# Side-chain chemistry of a minibinder against a winged helix-turn-helix regulator

How can a small protein cover an exposed nonpolar patch while accommodating the charges around it? This site on a winged helix-turn-helix transcriptional regulator from Bacillota posed that problem: hydrophobic side chains lined a helix, with lysine, glutamate and arginine close by.

Target sequence, possibly one domain of the protein: MPPIKRRQKTAAKNGGKSNSISEKRKNDILQYLTDTSEASSTQIADAIGLQVPRTKMYLLELIASGAIVAEGSSRARKYRLKS

Starting 81-residue minibinder: QPISDDFVRALLNYLDLDEDLLEIYKTQSAEEQRYMFQMLLIIAKQKGGKFPELKKKIKQQFGGDGAPEFEEFFRQFQQQQ

Folding the sequences together gives this model.
Amino acid sequence: MPPIKRRQKTAAKNGGKSNSISEKRKNDILQYLTDTSEASSTQIADAIGLQVPRTKMYLLELIASGAIVAEGSSRARKYRLKS
Amino acid sequence: QPISDDFVRALLNYLDLDEDLLEIYKTQSAEEQRYMFQMLLIIAKQKGGKFPELKKKIKQQFGGDGAPEFEEFFRQFQQQQ
């Protein structure tokens, strides 16, 4: 008997993501960098749907927490997961 | 006392961070600026630099201005130990 019900994504994302917008955005950045290996702030902002200045503040928080690193200078700057 | 734009620029350069963060700093409230500085302090500690080395490097970048801002900033950082 195949389920006739619509396929709801049974999200494995339990816990605090629905409770905090900022945690969701940081997790989305981390997931994006998992998928892309590295990206510029503009690419990250575009992927998560935020303005670049807001994205750069999340990136600063992620650097401070030790989750990501920045490499390169100025317009060549890219972010990646810390090893 | 507010932390000068020139000091923030020097700190961002020392930490090898995005210099566009200075423009963000300039648009923030005093409370948000203080939060941003806390993040910069955490990053400075991650780089393993000693406070004298950090102070010397920022003073070189700063051009010799504003010693009181440096001293208060670093005293607050030491007290978080």

All structures and binding effects described here were predicted by a model, not measured in a laboratory.

Initially, the binder's third helix lay across target Leu60, Glu61, Ile63 and Ala64, while its second helix and the preceding loop faced target Pro53, Lys56, Met57 and Arg77. At each step, a script made substitutions in the baseline, the best design so far, and the result was compared with that baseline.

## Step 1: D18S and Q28W

Binder Asp18, in a loop, formed a salt bridge with target Lys56, and Gln28, in another loop, grazed target Met57. With serine and tryptophan in their places, predicted affinity decreased sharply. The model could not place the variant reliably, and it was dropped. Serine cannot supply the negative charge, a plausible cause, although the bulky tryptophan may also have interfered.

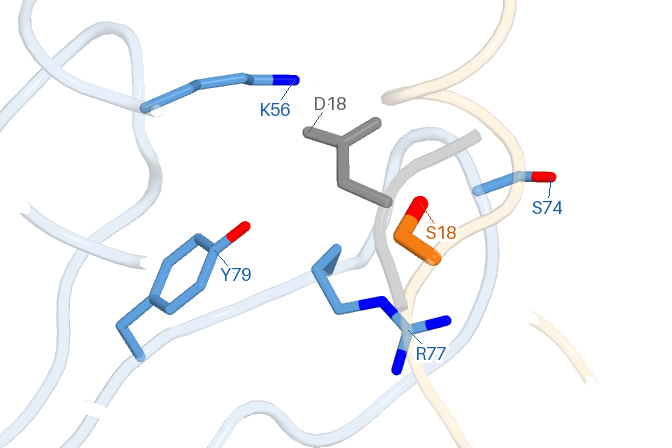
D18S near target Lys56 and Arg77, with the old side chain gray, the new one orange and target residues blue. Only one of the repeated predictions is pictured each time, with dashes for its possible hydrogen bonds; only those that persist from model to model count as bonds in the text.

## Step 2: M39E and I42E

On the binder's third helix, Met39 covered target Leu60 and Ala64, and Ile42 also met Ala64. Turning both into glutamate was predicted to weaken binding greatly, so the baseline stood. No dependable binding arrangement emerged. Burying carboxylates against nonpolar groups strips away their water without compensation, which probably made this face unsuitable.

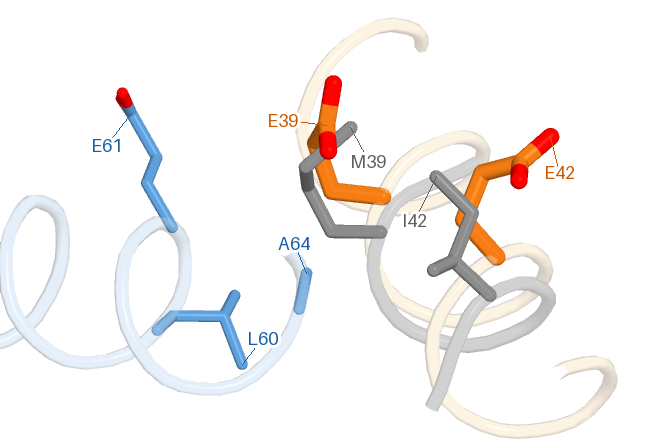
M39E and I42E laid onto the earlier pose, beside target Leu60, Glu61 and Ala64.

## Step 3: Q38F and M39L

Binder Gln38, which had no lasting target partner, became phenylalanine, and neighboring Met39, over target Leu60 and Ala64, became leucine. Predicted binding was improved, and both substitutions entered the baseline. Leu39 kept those contacts and added target Glu61, while Phe38 remained unengaged. Leucine is less flexible than methionine and may have fitted at a lower entropic cost, though the pair's effects were not separated.

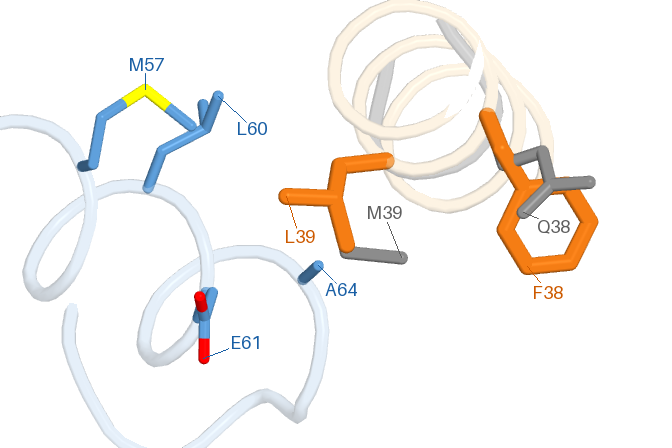
M39L and Q38F with target Met57, Leu60, Glu61 and Ala64.

## Step 4: L21M and Q28R

Leu21, on the binder's second helix, rested against target Lys56, while Gln28 skimmed target Met57. Methionine and arginine in these positions left predicted binding essentially unchanged, and neither was kept. Met21 reached target Lys56 and Leu60, and Arg28 brushed Pro53. The binder's C-terminal region also gained contacts, but Asp18 lost its packing against Lys56, so gains and losses may have cancelled.

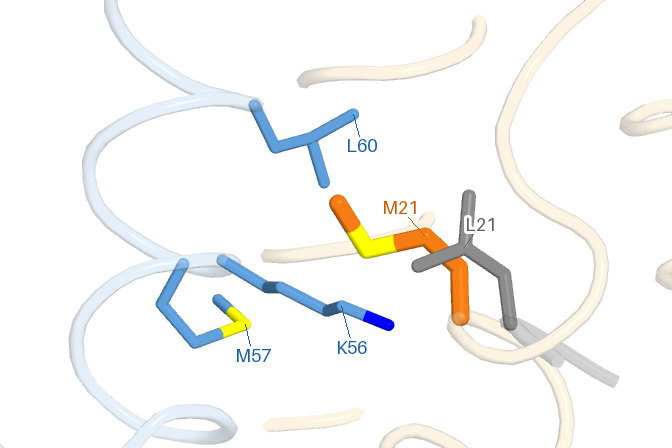
L21M beside target Lys56, Met57 and Leu60.

## Step 5: E19P and I43V

Proline replaced binder Glu19, a second-helix residue lightly touching target Ser74 and Arg77. Valine replaced Ile43, a third-helix residue against target Leu60, Ile63 and Ala64. Predicted affinity stayed about level, and the baseline was retained. Pro19 grazed Arg77, and the shorter Val43 lost Leu60. New packing by binder Leu17, Asp20 and Leu21 perhaps compensated.

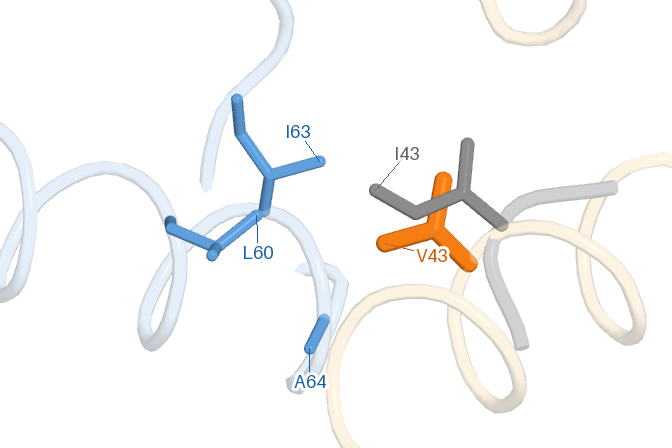
I43V facing target Leu60, Ile63 and Ala64.

## Step 6: L17I and D18E

Binder loop residue Leu17, in marginal contact with target Leu60, Ile63 and Arg77, became isoleucine, and Asp18, paired with target Lys56, became glutamate. The modelled interface deteriorated severely, and the pair was discarded. The binder moved, Ile17 lost touch with Ile63, and Glu18 kept the salt bridge without the packing. Charge alone seemed insufficient, with side-chain length or branching probably mattering in this loop.

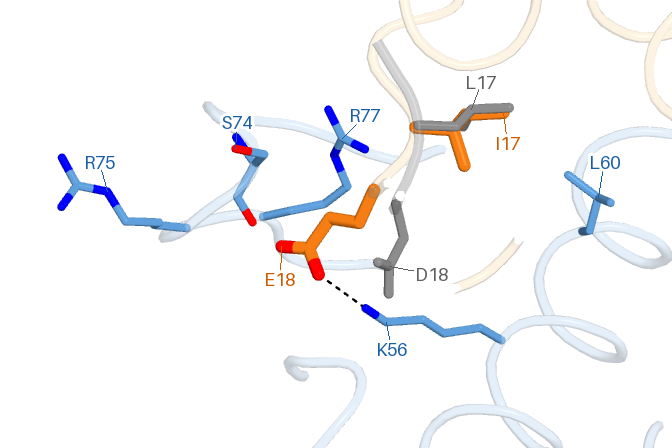
D18E and L17I near target Lys56, Leu60 and Arg77, with the old binder laid onto the new pose.

## Step 7: I24M and Q28Y

Binder Ile24, on the second helix, sat against target Pro53, Lys56 and Met57, with Gln28 at the edge of Met57. Substituting methionine and tyrosine was predicted to diminish binding greatly, so neither was adopted. Met24 kept the same partners, Tyr28 settled onto Met57, and further contacts appeared elsewhere. Binder Asp18 lost packing against Lys56, but that had been tolerated in step 4, so the contacts did not explain the result.

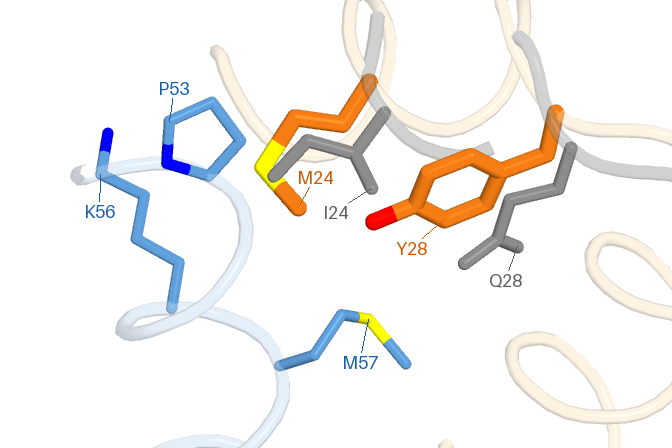
I24M and Q28Y beside target Pro53, Lys56 and Met57.

## Step 8: L21S and Q28N

Binder Leu21, lying against target Lys56, became serine, and Gln28, just reaching target Met57, became asparagine. Predicted binding was much reduced, and the baseline stood. In an altered pose, Ser21 only skimmed Lys56 and Asn28 had no regular partner. Despite gains elsewhere, binder Asp18 and Ile43 lost packing against Lys56 and Leu60, respectively. Serine probably offered too little nonpolar surface to the lysine's hydrocarbon stem, which leucine and methionine could both cover.

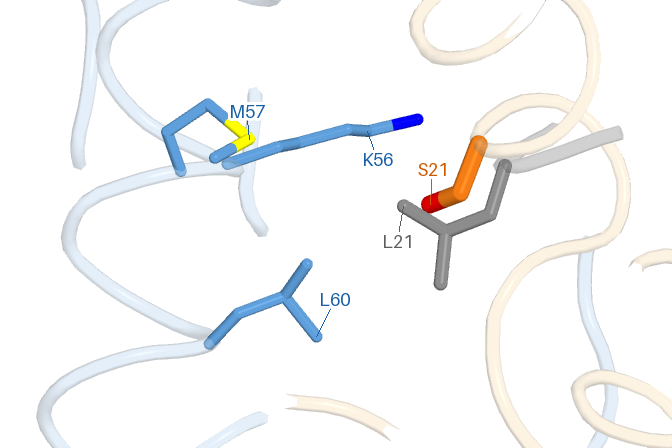
L21S with target Lys56, Met57 and Leu60.

## Step 9: E19P and Q46R

Binder Glu19, on the fringe of target Ser74 and Arg77, became proline. Gln46, hydrogen-bonded from the third helix to the backbone of target Ala64, became arginine. Predicted affinity increased, and both were carried forward.

The binder repositioned, and Arg46 bonded to the backbones of Ile63 and Ala64 despite the like charge of target Lys82 nearby. Pro19 grazed Arg77, binder Leu17 gained packing against Ile63, and Ile43 left Leu60. Arginine may suit the exposed carbonyls at the end of the target helix, while proline may steady the start of the binder's second helix. Neither was tested alone.

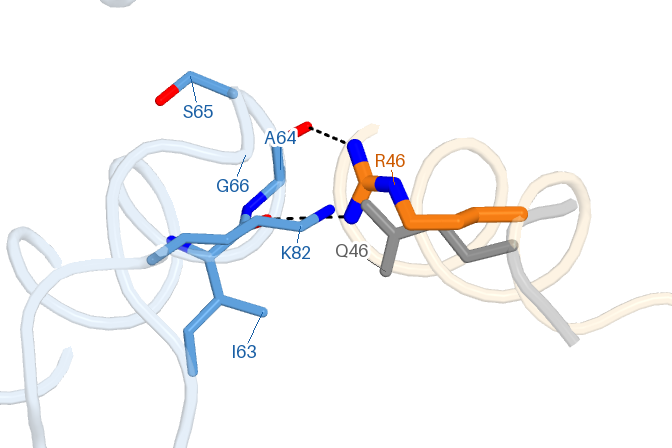
Q46R near target Ile63, Ala64 and Lys82, with the old binder laid onto the new pose.

## Step 10: I43V and F73Y

Binder Ile43 now contacted target Ile63 and Ala64, whereas Phe73, on the fifth helix, had no consistent partner. Valine and tyrosine here were predicted to weaken binding and were not retained. Val43 kept both contacts and Tyr73 made none, but the binder shifted, and Arg46 traded its bond to Ile63 for one to the backbone of target Ser65. Since I43V had been tolerated in step 5, either the tyrosine or the changed background could have mattered.

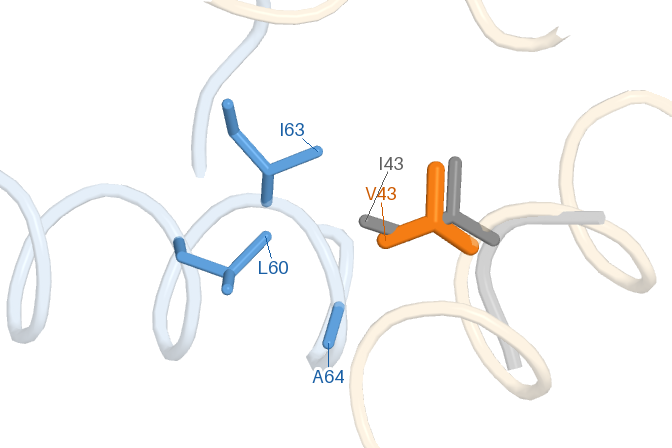
I43V alongside target Leu60, Ile63 and Ala64.

## Step 11: F7A and D16N

Phe7, on the binder's first helix and outside the interface, became alanine. Loop residue Asp16, whose backbone hydrogen-bonded to target Arg77, became asparagine. Predicted affinity decreased, leaving the baseline in place. Asn16 bonded instead to the backbone of target Gly72, and in the displaced binder Arg46 lost Ile63. The loop may have been redirected, or removing phenylalanine may have loosened the binder's fold.

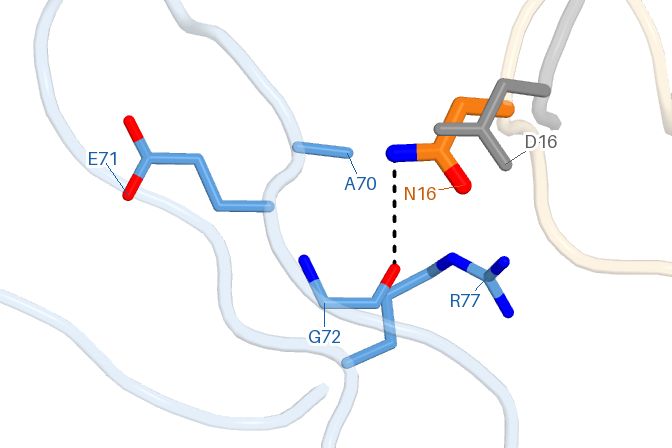
D16N near target Gly72 and Arg77.

## Step 12: D18Y and F70K

Binder Asp18 paired with target Lys56, and Phe70, in another loop, leaned on target Ile4. Exchanging them for tyrosine and lysine reduced predicted binding drastically, and the variant was dropped. Its placement was too uncertain to assign contacts. Removing a charge pair and a hydrophobic contact together was a plausible cause.

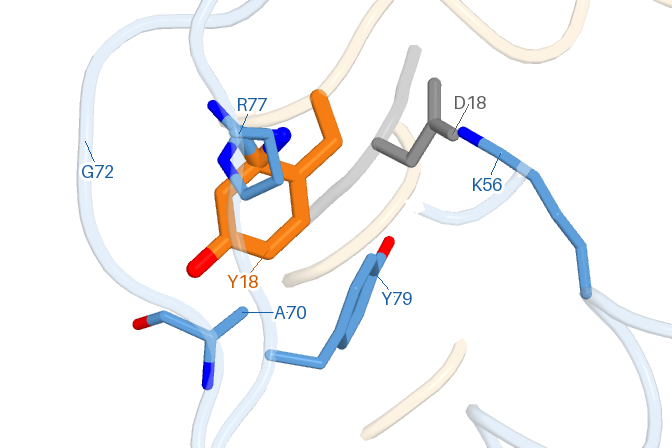
D18Y with target Lys56, Arg77 and Tyr79.

## Step 13: D20N and I42T

Asparagine replaced binder Asp20, a second-helix residue salt-bridged to target Lys56, and threonine replaced Ile42, over target Ala64. The modelled interface deteriorated, and neither was kept. Asn20 retained only a glancing contact with Lys56, while Thr42 still met Ala64. The binder also moved, breaking the bond from Arg46 to target Ile63. Both the lost charge and the added polarity over alanine could have contributed.

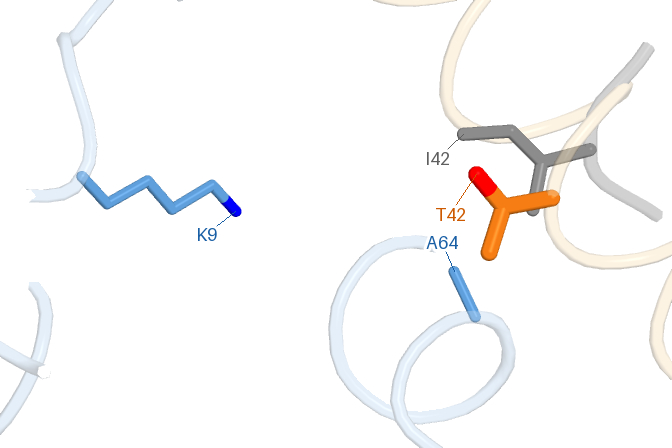
I42T near target Lys9 and Ala64.

## Step 14: D18N and P19I

Binder Asp18, salt-bridged to target Lys56, became asparagine, and Pro19, just touching target Arg77, became isoleucine. The pair was predicted to diminish binding and was set aside. In a changed pose, Asn18 lay against Arg77 instead of Lys56, and Ile19 had no persistent partner. Asparagine resembles aspartate in shape, which suggested a role for charge, though losing proline's rigidity may also have counted.

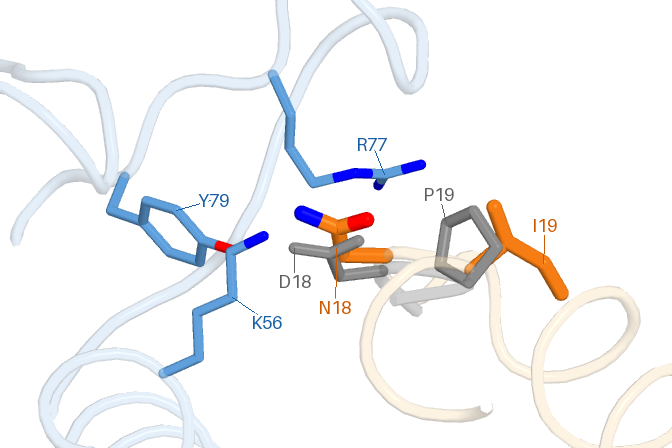
D18N and P19I beside target Lys56, Arg77 and Tyr79.

## Step 15: A67S and F70V

Binder loop residues Ala67, clear of the target, and Phe70, against target Ile4, became serine and valine. Predicted binding was reduced, so the baseline remained. Neither new residue engaged the target, and as the binder resettled, Ile43 regained target Leu60 while Arg46 lost Ile63. Valine was probably too short to stand in for the aromatic ring.

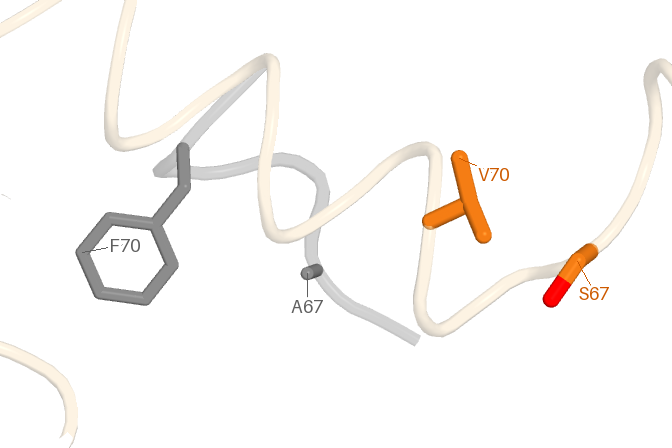
F70V and A67S, with the old binder laid onto the new pose and no target residue near enough to draw.

## Step 16: D18S and F38M

Serine replaced binder Asp18, the partner of target Lys56, and methionine replaced Phe38, which lacked a regular target contact. Predicted affinity decreased, and both were discarded. The binder moved, Ser18 only brushed Lys56 and Arg77, and binder Leu21 came off Lys56. New C-terminal contacts with target Ala64 and Ser65 apparently could not offset the loosened hold on the lysine.

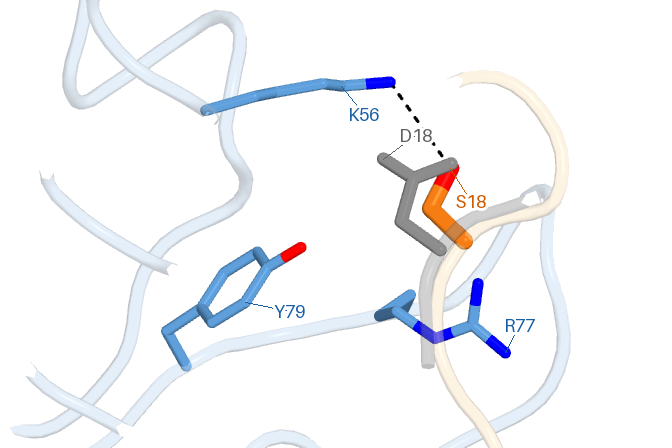
D18S with target Lys56, Arg77 and Tyr79.

## Step 17: I42S and F62Y

Binder Ile42 covered target Ala64, while Phe62, on the fourth helix, lay outside the interface. With serine and tyrosine substituted, the modelled interface deteriorated, and the baseline held. Ser42 scarcely reached Ala64, and Tyr62 stayed unengaged. Lost nonpolar cover was the simplest explanation, although tyrosine could have affected the binder internally.

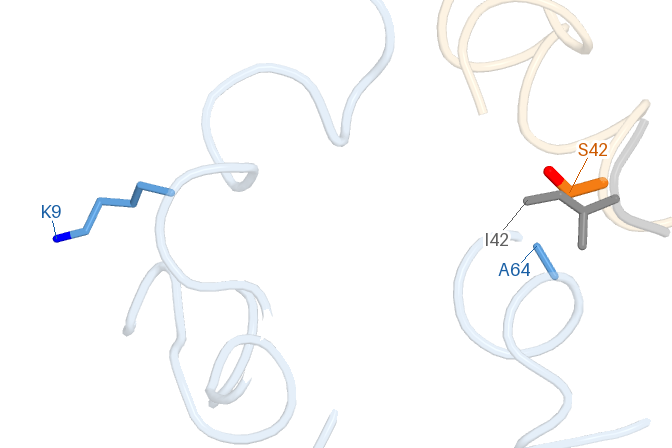
I42S beside target Lys9 and Ala64.

## Step 18: F38D and I42A

On the binder's third helix, Phe38, without a target partner, became aspartate, and Ile42, against target Ala64, became alanine. This was predicted to weaken binding and was not adopted. Asp38 found no partner, Ala42 hardly met Ala64, and Arg46 gained target Gly66 but lost its bond to Ile63. Alanine is nonpolar, so the result hinted that position 42 also needed bulk, though the new charge may have contributed.

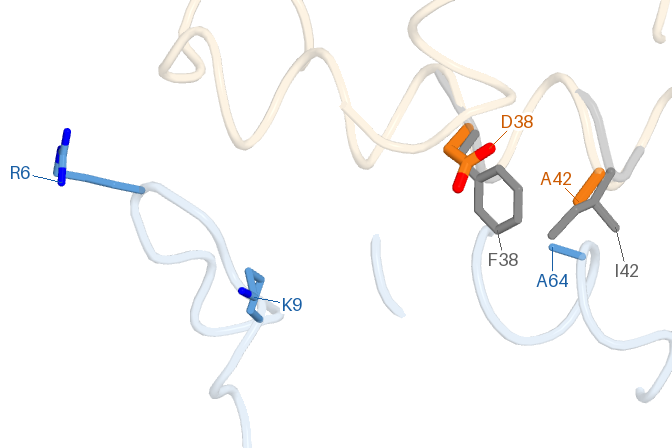
I42A and F38D with target Arg6, Lys9 and Ala64.

## The resulting design

The best design carried Q38F and M39L from step 3 and E19P and Q46R from step 9. Its predicted binding was greatly improved over the start, and its interface was modelled with confidence.

Final sequence: QPISDDFVRALLNYLDLDPDLLEIYKTQSAEEQRYMFFLLLIIAKRKGGKFPELKKKIKQQFGGDGAPEFEEFFRQFQQQQ

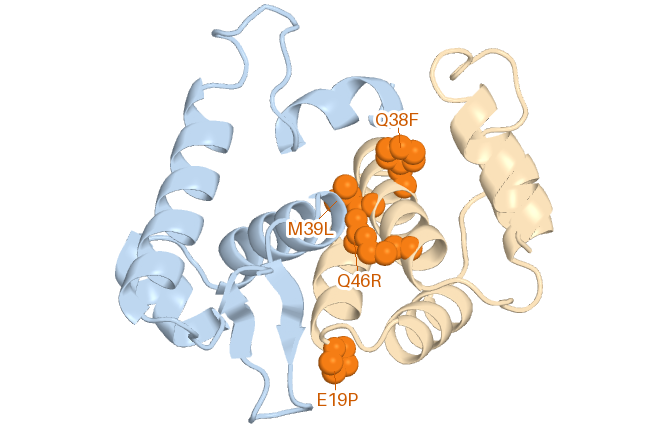
The whole final complex, with the target pale blue, the binder pale orange and side chains that differ from the start as orange spheres.

## What this target wants from a binder

Because substitutions came in pairs, preferences at single positions remained inferences. The predictions favored a hydrophobic face over target Met57, Leu60, Ile63 and Ala64, supplied by binder Met36, Leu39, Leu40, Ile42 and Ile43. Around it, they favored hydrogen-bond donors, with binder Tyr35 meeting target Glu61 and Arg46 meeting the backbone of Ile63 and Ala64, plus a large nonpolar residue at binder position 70 for target Ile4.

At target Lys56, the predictions favored short acidic side chains at binder positions 18 and 20 for its charge, and nonpolar ones at 21 and 24 for its stem. The best design also held target Arg77 through the backbone of Asp16 and had proline at 19.

The predictions argued against replacing Asp18, even with glutamate, putting acids on the hydrophobic face, or making position 21 or 42 small or polar. Binder position 28 also called for caution: pairs containing tryptophan, tyrosine or asparagine there greatly reduced predicted binding, and only the pair containing arginine was tolerated.